Scientist: The target is a bacterial rubrerythrin diiron-binding domain-containing protein: MNSQDIFKNALIYERKIRDLYLSAVDTIDDDRGKSIFKALADDEQSHIDFLEHGLDLLAQEREIDIESLKSDISPVVDDGIEQMKDRIPEQMLGDVKRVLNAALGLEIETSRFYKKACENSQGPIREMLEKFYEIEQRHVEVVQVQLDYATGSGYWFNFMEKDMED

The starting minibinder is: GLSKKDLKFLRKAVKKAEEGNLEDIDVKYDIMDDLTQIFFNEDLSDEIVDLLNEMNSLVHYAKGKEEILKIAKELE

Predicted starting complex, target first:
């Protein structure tokens, strides 16, 4: 699989997940839920933008800037932290769980794609794919923790730094 | 309950959980991928969704192989 094929395949995964999160922003009638899914959708959009720009650079035989690849989703720190600030509205709880279930499946598929692509790549492309793999593992963790909170207590988990802590 | 198709995914996930090392991320994600195939069924009751999510959580955190099997029995 050459570099162009890797970027094109990555875009298929990233766009599918972005579209799921944007749909959730529209359909989940709860401000905290909309904020959470918007944050995830924005992160996927930044990856799409990076990959689309990277395809243009590859077509021009120019190097990609791996340092511009970033994520606003921090590694999950859940142990010992009380972050159950907002209840998921009872009427939305089923829909929230089903969105998160679908998201989990897509994030796992995307993470597995990046890992496999990374193992079959070398040099700067491998370095880029390792970074994507790390970012997508954060997405898997965030979605899993959200599912745990929704299923266990019916609350949102706060993973955004700007909100209150402890 | 679960359809015949969904039960096949469940049984594949359970066999992998029994035989595999849940601390291995490749094993973990392979199991969770089978479980997420069941989640794509839009007709699942909330009770079944909650049991599947509990099983999935145990797989994700590499805990409770016996409890995973117990939940699988409840889903059958």
């Amino acid at each position: 699989m050459n570099s162009q094929d890797i970027f094109k395949n990555a875009l298929i995964y990233e766009r599918k997940i972005r579209d799921l999160y944007l749909s959730a922003v529209d359909t989940i009638d709860d401000d905290r839920g909309k904020s959470i899914f918007k944050a995830l959708a924005d992160d996927e959009q930044s990856h799409i933008d990076f990959l689309e720009h990277g395809l243009d650079l590859l077509a021009q035989e120019r190097e990609i800037d791996i340092e511009s690849l970033k994520s606003d989703i921090s590694p999950v720190v859940d142990d010992g932290i009380e972050q159950m600030k907002d209840r998921i509205p009872e009427q939305m709880l089923g829909d929230v769980k089903r969105v998160l279930n679908a998201a989990l499946g897509l994030e796992i598929e995307t993470s597995r794609f990046y890992k496999k692509a990374c193992e079959n790549s070398q040099g700067p492309i491998r370095e880029m794919l390792e970074k994507f793999y790390e970012i997508e593992q954060r997405h898997v963790e965030v979605v899993q923790v959200q599912l745990d909170y929704a299923t266990g207590s019916g609350y949102w988990f706060n993973f955004m730094e700007k909100d209150m802590e402890d | 309950g679960l359809s015949k198709k969904d039960l096949k995914f469940l049984r594949k996930a359970v066999k992998k959980a029994e035989e595999g090392n849940l601390e291995d991320i490749d094993v973990k994600y392979d199991i969770m991928d089978d479980l997420t195939q069941i989640f794509f069924n839009e007709d699942l009751s909330d009770e079944i969704v909650d049991l599947l999510n509990e099983m999935n959580s145990l797989v994700h955190y590499a805990k409770g192989k016996e409890e995973i099997l117990k939940i699988a029995k409840e889903l059958e």

Where do they meet?

Colleague: On a helical face of the target. Binder helix 2 lays Y29, M32 and T36 across target L104, I108 and V140, with salt bridges to R112 and K115. Helix 3 pairs with target K97 and R98 and hydrogen-bonds to E141, Q144 and D148. Here, residues numbered 90 or above are the target's; the rest are the binder's. All structures and binding outcomes are predictions, with no measurements behind them.

Scientist: Call the best design so far the template. Which direction does predicted affinity move with L44→W and S45→E?

Colleague: Downward, so the template stays. In this loop, the L44 backbone hydrogen-bonds to target R98, which S45 grazes. Neither replacement keeps a steady contact, and binder D46 loses its salt bridge to R98. Together the mutations probably unsettle the loop around that arginine.

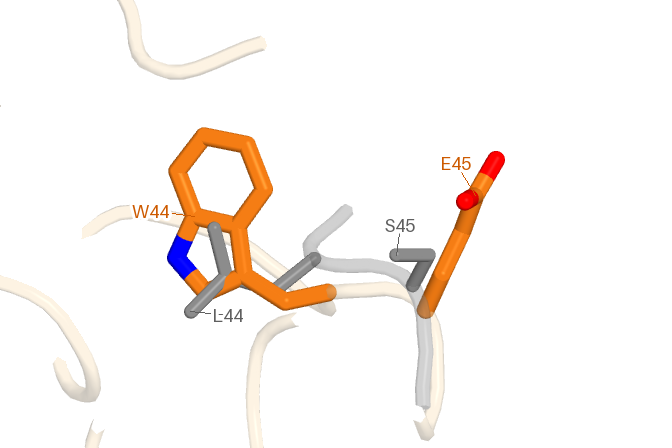
L44→W and S45→E, with old side chains gray and new ones orange; target residues, otherwise blue, are too distant to appear. In every panel, a dashed line is a polar contact in that particular model; the description keeps to bonds found in a majority of the models.

Scientist: Would V49→Y with S57→N tighten or loosen the grip?

Colleague: Loosen it greatly, in the prediction. On helix 3, V49 only brushes the target, whereas tyrosine leans on R98 and hydrogen-bonds to it. N57 keeps serine's bond to D148. However, binder T36 leaves L104 and N56 loses its bond to Q144, so the larger side chains may shift the binder's seating.

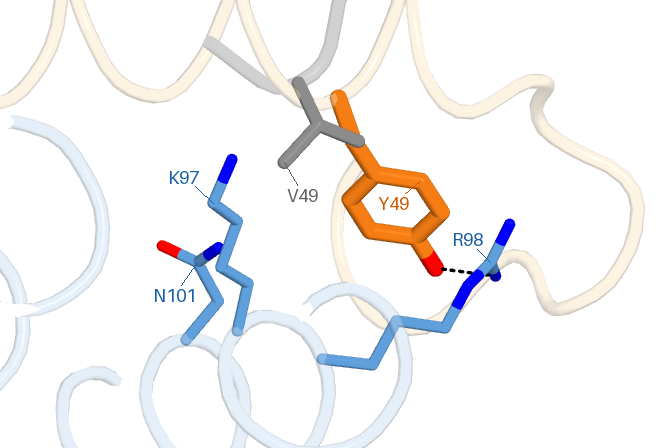
V49→Y beside target K97, R98 and N101.

Scientist: Weaker or stronger: the binder with F39→V and F40→Y?

Colleague: Stronger, as modelled, and this becomes the template. These helix 2 positions still touch target N101 and A102 respectively, and binder T36 now reaches N101 too. Less bulk at 39 might let the helix settle, but neither mutation is tested alone.

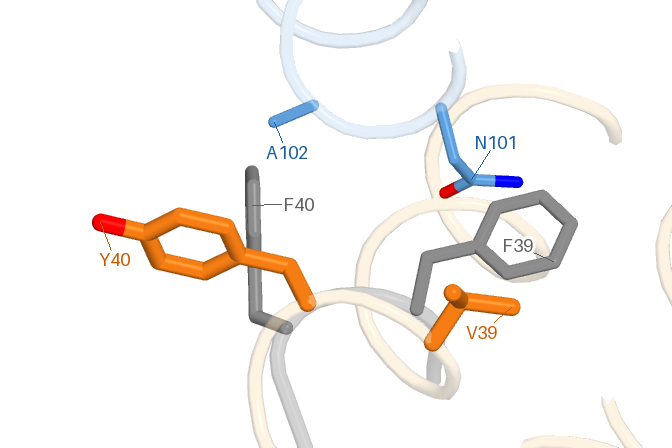
F39→V and F40→Y with target N101 and A102.

Scientist: Where does affinity go with N53→D and H60→Y?

Colleague: Essentially nowhere in the prediction, so neither is kept. On helix 3, D53 preserves asparagine's hydrogen bonds to target N101 and T151. Y60 rests against Q144 as histidine does, but lacks its bond to E141. A new bond from binder Y29 to Q137 may offset that.

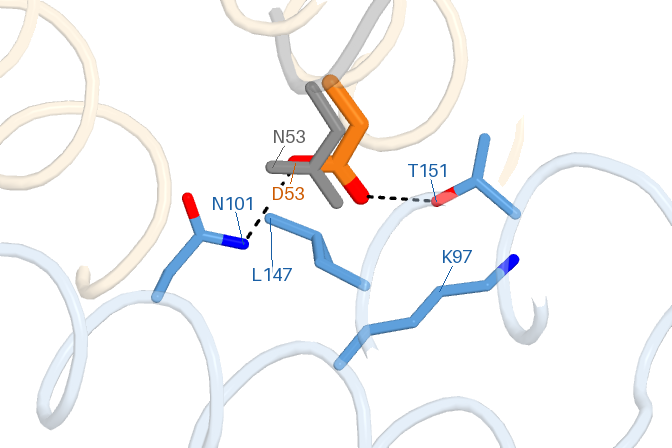
N53→D amid target K97, N101, L147 and T151.

Scientist: Would D6→I with H60→Y tighten or loosen the hold?

Colleague: Tighten it, by prediction, and both join the template. Position 6, on helix 1, has no lasting target contact either way. Y60 again keeps Q144 and gives up the E141 bond. These contacts don't explain the gain.

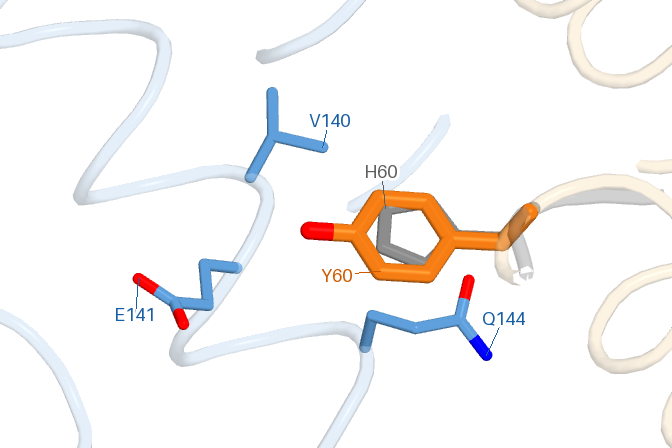
H60→Y near target V140, E141 and Q144.

Scientist: Weaker or stronger with I25→W and D30→Y?

Colleague: Predicted weaker, so both are dropped. On helix 2, I25 touches target K115; tryptophan adds S111, R112 and a hydrogen bond to Y133. But Y30 gives up aspartate's salt bridge to R112 without finding another partner, and the D46 bridge to R98 also goes. The lost charge pairs may outweigh the extra packing.

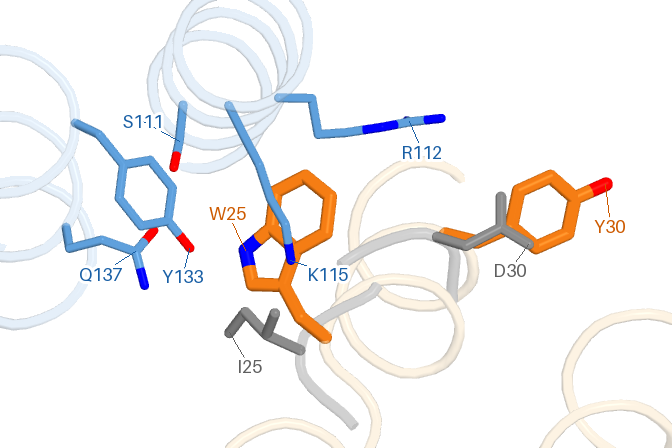
I25→W and D30→Y with target S111, R112, K115, Y133 and Q137.

Scientist: Which way does affinity move with D33→Y and D46→K?

Colleague: Computed affinity stays about level, and the template stands. D33 bridges to target R112 but sits near the like-charged E109; tyrosine instead lies against G105 and E109. K46 loses the R98 salt bridge and only skims E90 and K97, while R98 switches backbone partners from binder L44 to Y40 and E42. Gains and losses may cancel.

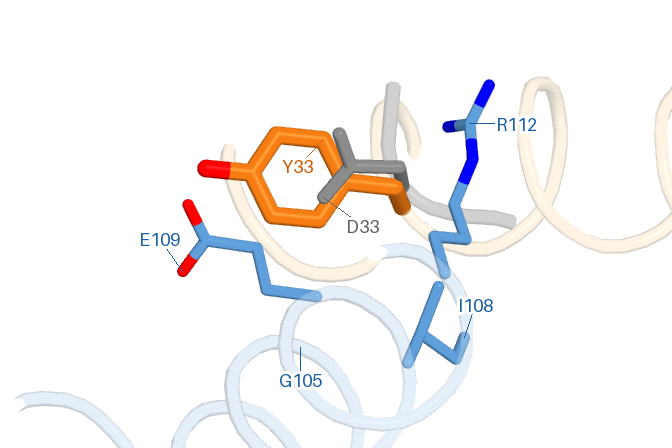
D33→Y facing target G105, I108, E109 and R112.

Scientist: Would R11→K and Y29→F tighten or loosen the grip?

Colleague: Neither, going by the prediction, so they aren't adopted. Position 11 on helix 1 makes no steady contact. F29 keeps tyrosine's contacts with target I108, R112 and V140 and adds Q137, suggesting that the ring matters more than the hydroxyl.

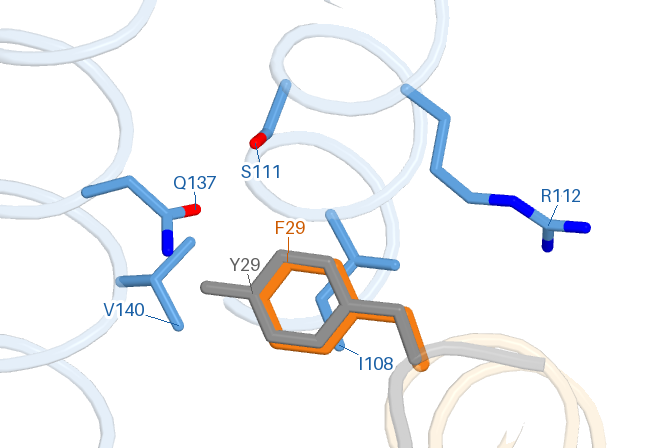
Y29→F among target I108, S111, R112, Q137 and V140.

Scientist: Weaker or stronger: the design with I6→Q and D33→Y?

Colleague: Neither, as computed; the template is unchanged. Position 6 still has no steady partner. Y33 again exchanges the R112 salt bridge for contact with G105 and E109, plausibly an even trade, since a repulsion disappears along with an attraction.

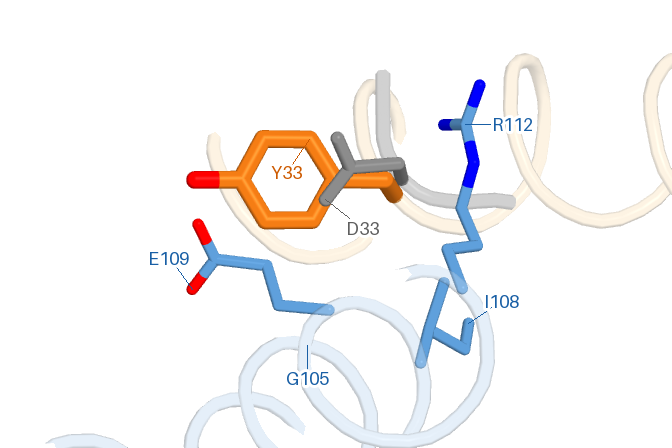
D33→Y beside target G105, I108, E109 and R112.

Scientist: Which direction does affinity take with D26→Q and M32→I?

Colleague: Steeply downward in the prediction, so both are discarded. Q26 still touches target K115 but cannot form aspartate's salt bridge. I32 meets L104 and I108 as methionine does, though its stiffer, branched shape may fit less well. Either mutation could be responsible.

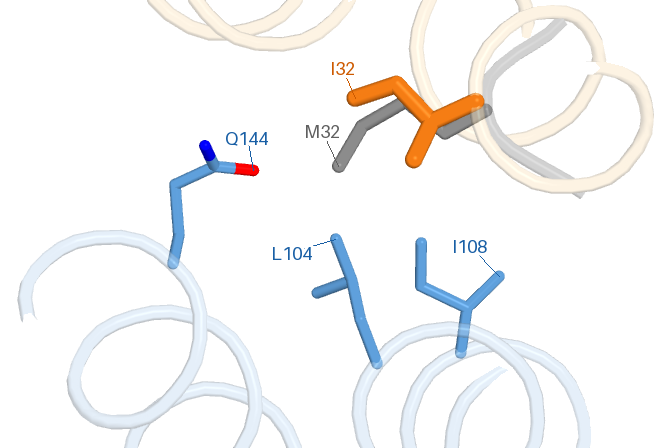
M32→I with target L104, I108 and Q144.

Scientist: Would I6→E and M32→E tighten or loosen binding?

Colleague: Loosen it sharply, as modelled, and neither stays. Position 6 remains outside the interface. E32 keeps target I108 but loses L104, and binder V39, Y40 and L44 lose their former contacts. Placing a charge against a hydrophobic patch is the likely cost.

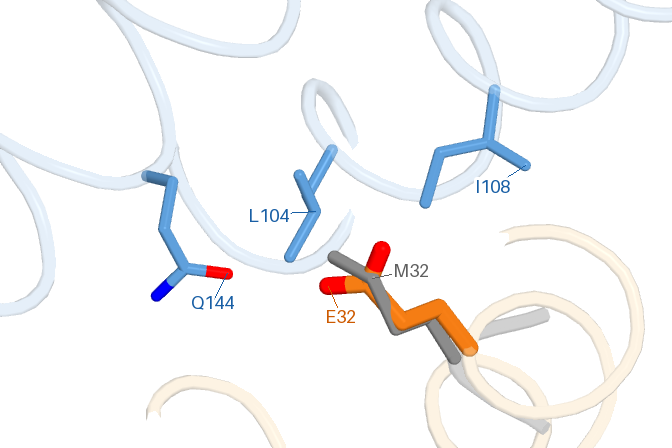
M32→E near target L104, I108 and Q144.

Scientist: Weaker or stronger with D33→Y and Y40→I?

Colleague: Predicted stronger, making this the template. Y33 makes the same trade as before, while I40 touches target N101 as well as A102. Since the earlier Y33 designs come out level, a better fit of isoleucine is a plausible contributor, though it may depend on the pairing.

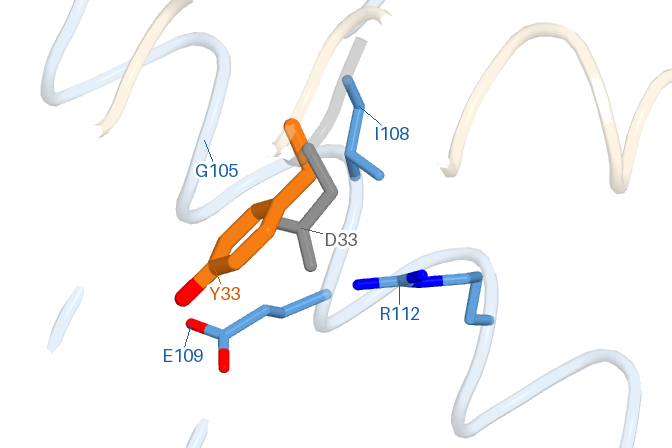
D33→Y alongside target G105, I108, E109 and R112.

Scientist: Where does affinity head with Y60→I and Y61→F?

Colleague: Far downward, by prediction, so the template holds. I60 adds target V140 and E141 to its Q144 contact. F61 touches V145 but lacks the hydroxyl for tyrosine's bond to D148. Binder Y33, T36 and L44 also lose contacts, and D26 nears the like-charged E119, suggesting that the whole binder shifts.

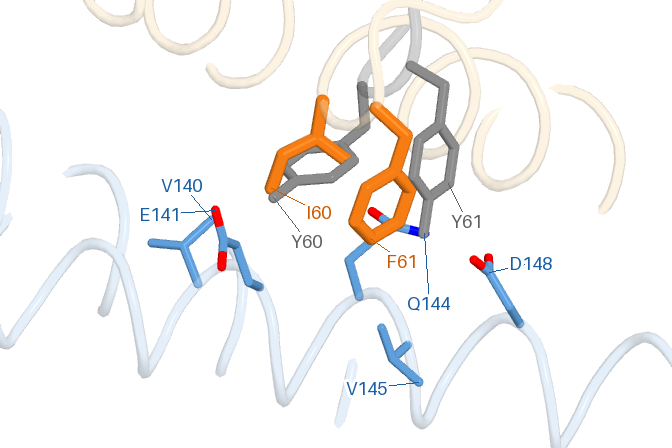
Y60→I and Y61→F with target V140, E141, Q144, V145 and D148.

Scientist: Would Y29→F and I40→T tighten or loosen the grip?

Colleague: Neither is expected, and the template stays. F29 keeps target I108 and V140 while exchanging R112 for Q137. T40 holds A102 but lets go of N101. Both replacements resemble the old shapes, which may be why they are tolerated.

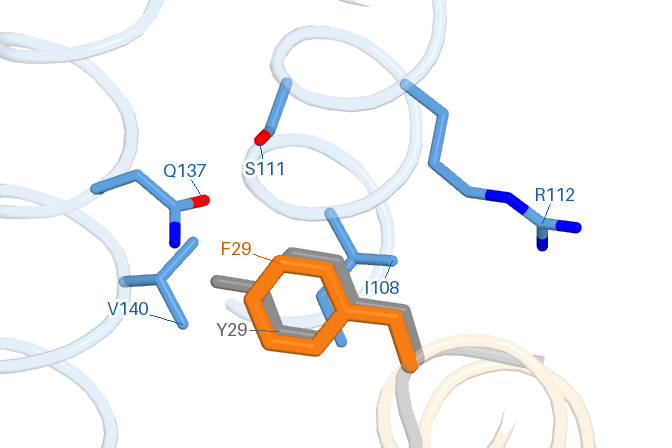
Y29→F beside target I108, S111, R112, Q137 and V140.

Scientist: Weaker or stronger: the binder with I40→F and Y60→H?

Colleague: Weaker in the model, so I40 and Y60 remain. H60 regains its bond to target E141, but position 40 and T36 both lose N101, and D46 loses its bridge to R98. The restored bond apparently cannot compensate.

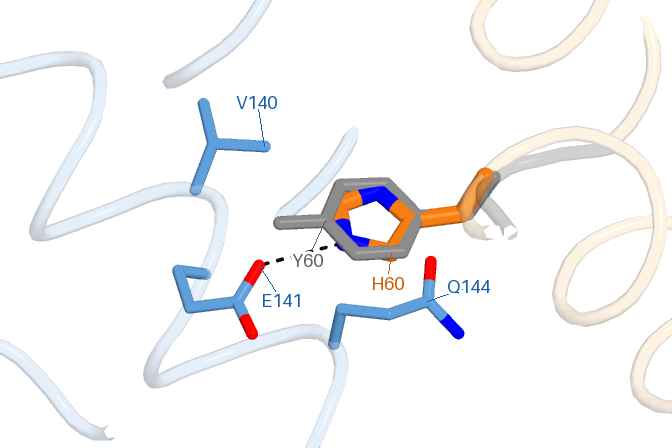
Y60→H near target V140, E141 and Q144.

Scientist: Which way does affinity move with D30→G and Y60→V?

Colleague: Sharply downward, as predicted, and both are rejected. No reliable bound arrangement emerges, so there are no new contacts to read. Glycine removes the charge that pairs with target R112 and may destabilize helix 2, while valine removes the ring beside Q144.

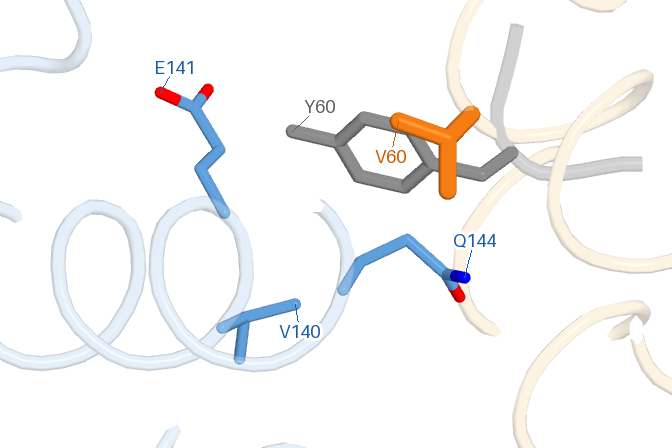
Y60→V with target V140, E141 and Q144.

Scientist: Which design is best overall?

Colleague: The one carrying D6→I, D33→Y, F39→V, F40→I and H60→Y. It is predicted to bind far better than the start, with a confidently modelled interface: GLSKKILKFLRKAVKKAEEGNLEDIDVKYDIMYDLTQIVINEDLSDEIVDLLNEMNSLVYYAKGKEEILKIAKELE

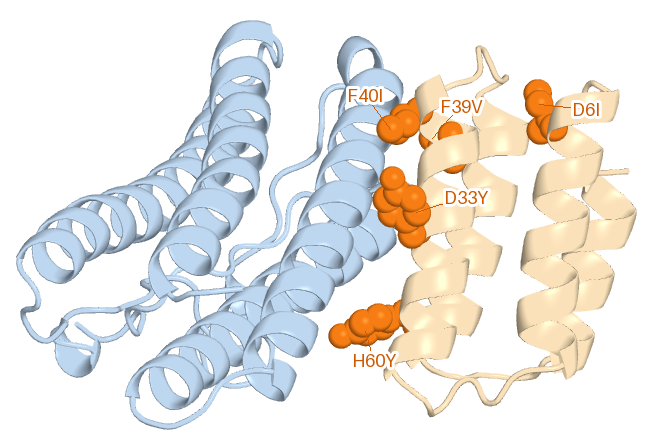
The final complex, with the target pale blue, the binder pale orange and side chains that differ from the start as orange spheres.

Scientist: So what does this target want from a binder?

Colleague: The predictions favor hydrophobic packing flanked by charge pairs and hydrogen bonds, though paired mutations leave individual contributions uncertain. On binder helix 2, that means an aromatic ring at 29 over target I108 and V140, methionine at 32 against L104 and I108, and tyrosine at 33 beside G105. Compact residues at 36, 39 and 40 suit the surface around N101 and A102.

Acidic binder residues at 26, 30, 46 and 50 meet target K115, R112, R98 and K97 respectively, and the L44 backbone also holds R98. On helix 3, the favored design has tyrosine at 60 against Q144, with N53, N56, S57 and Y61 hydrogen-bonding to the polar patch of N101, Q144, D148 and T151.

The predictions disfavor designs that put charge or branching at 32, remove the acid at 26 or 30, enlarge 44 and 45 or 49 and 57 together, or replace the tyrosines at 60 and 61. Extra contacts at one position are a poor guide when established ones disappear elsewhere.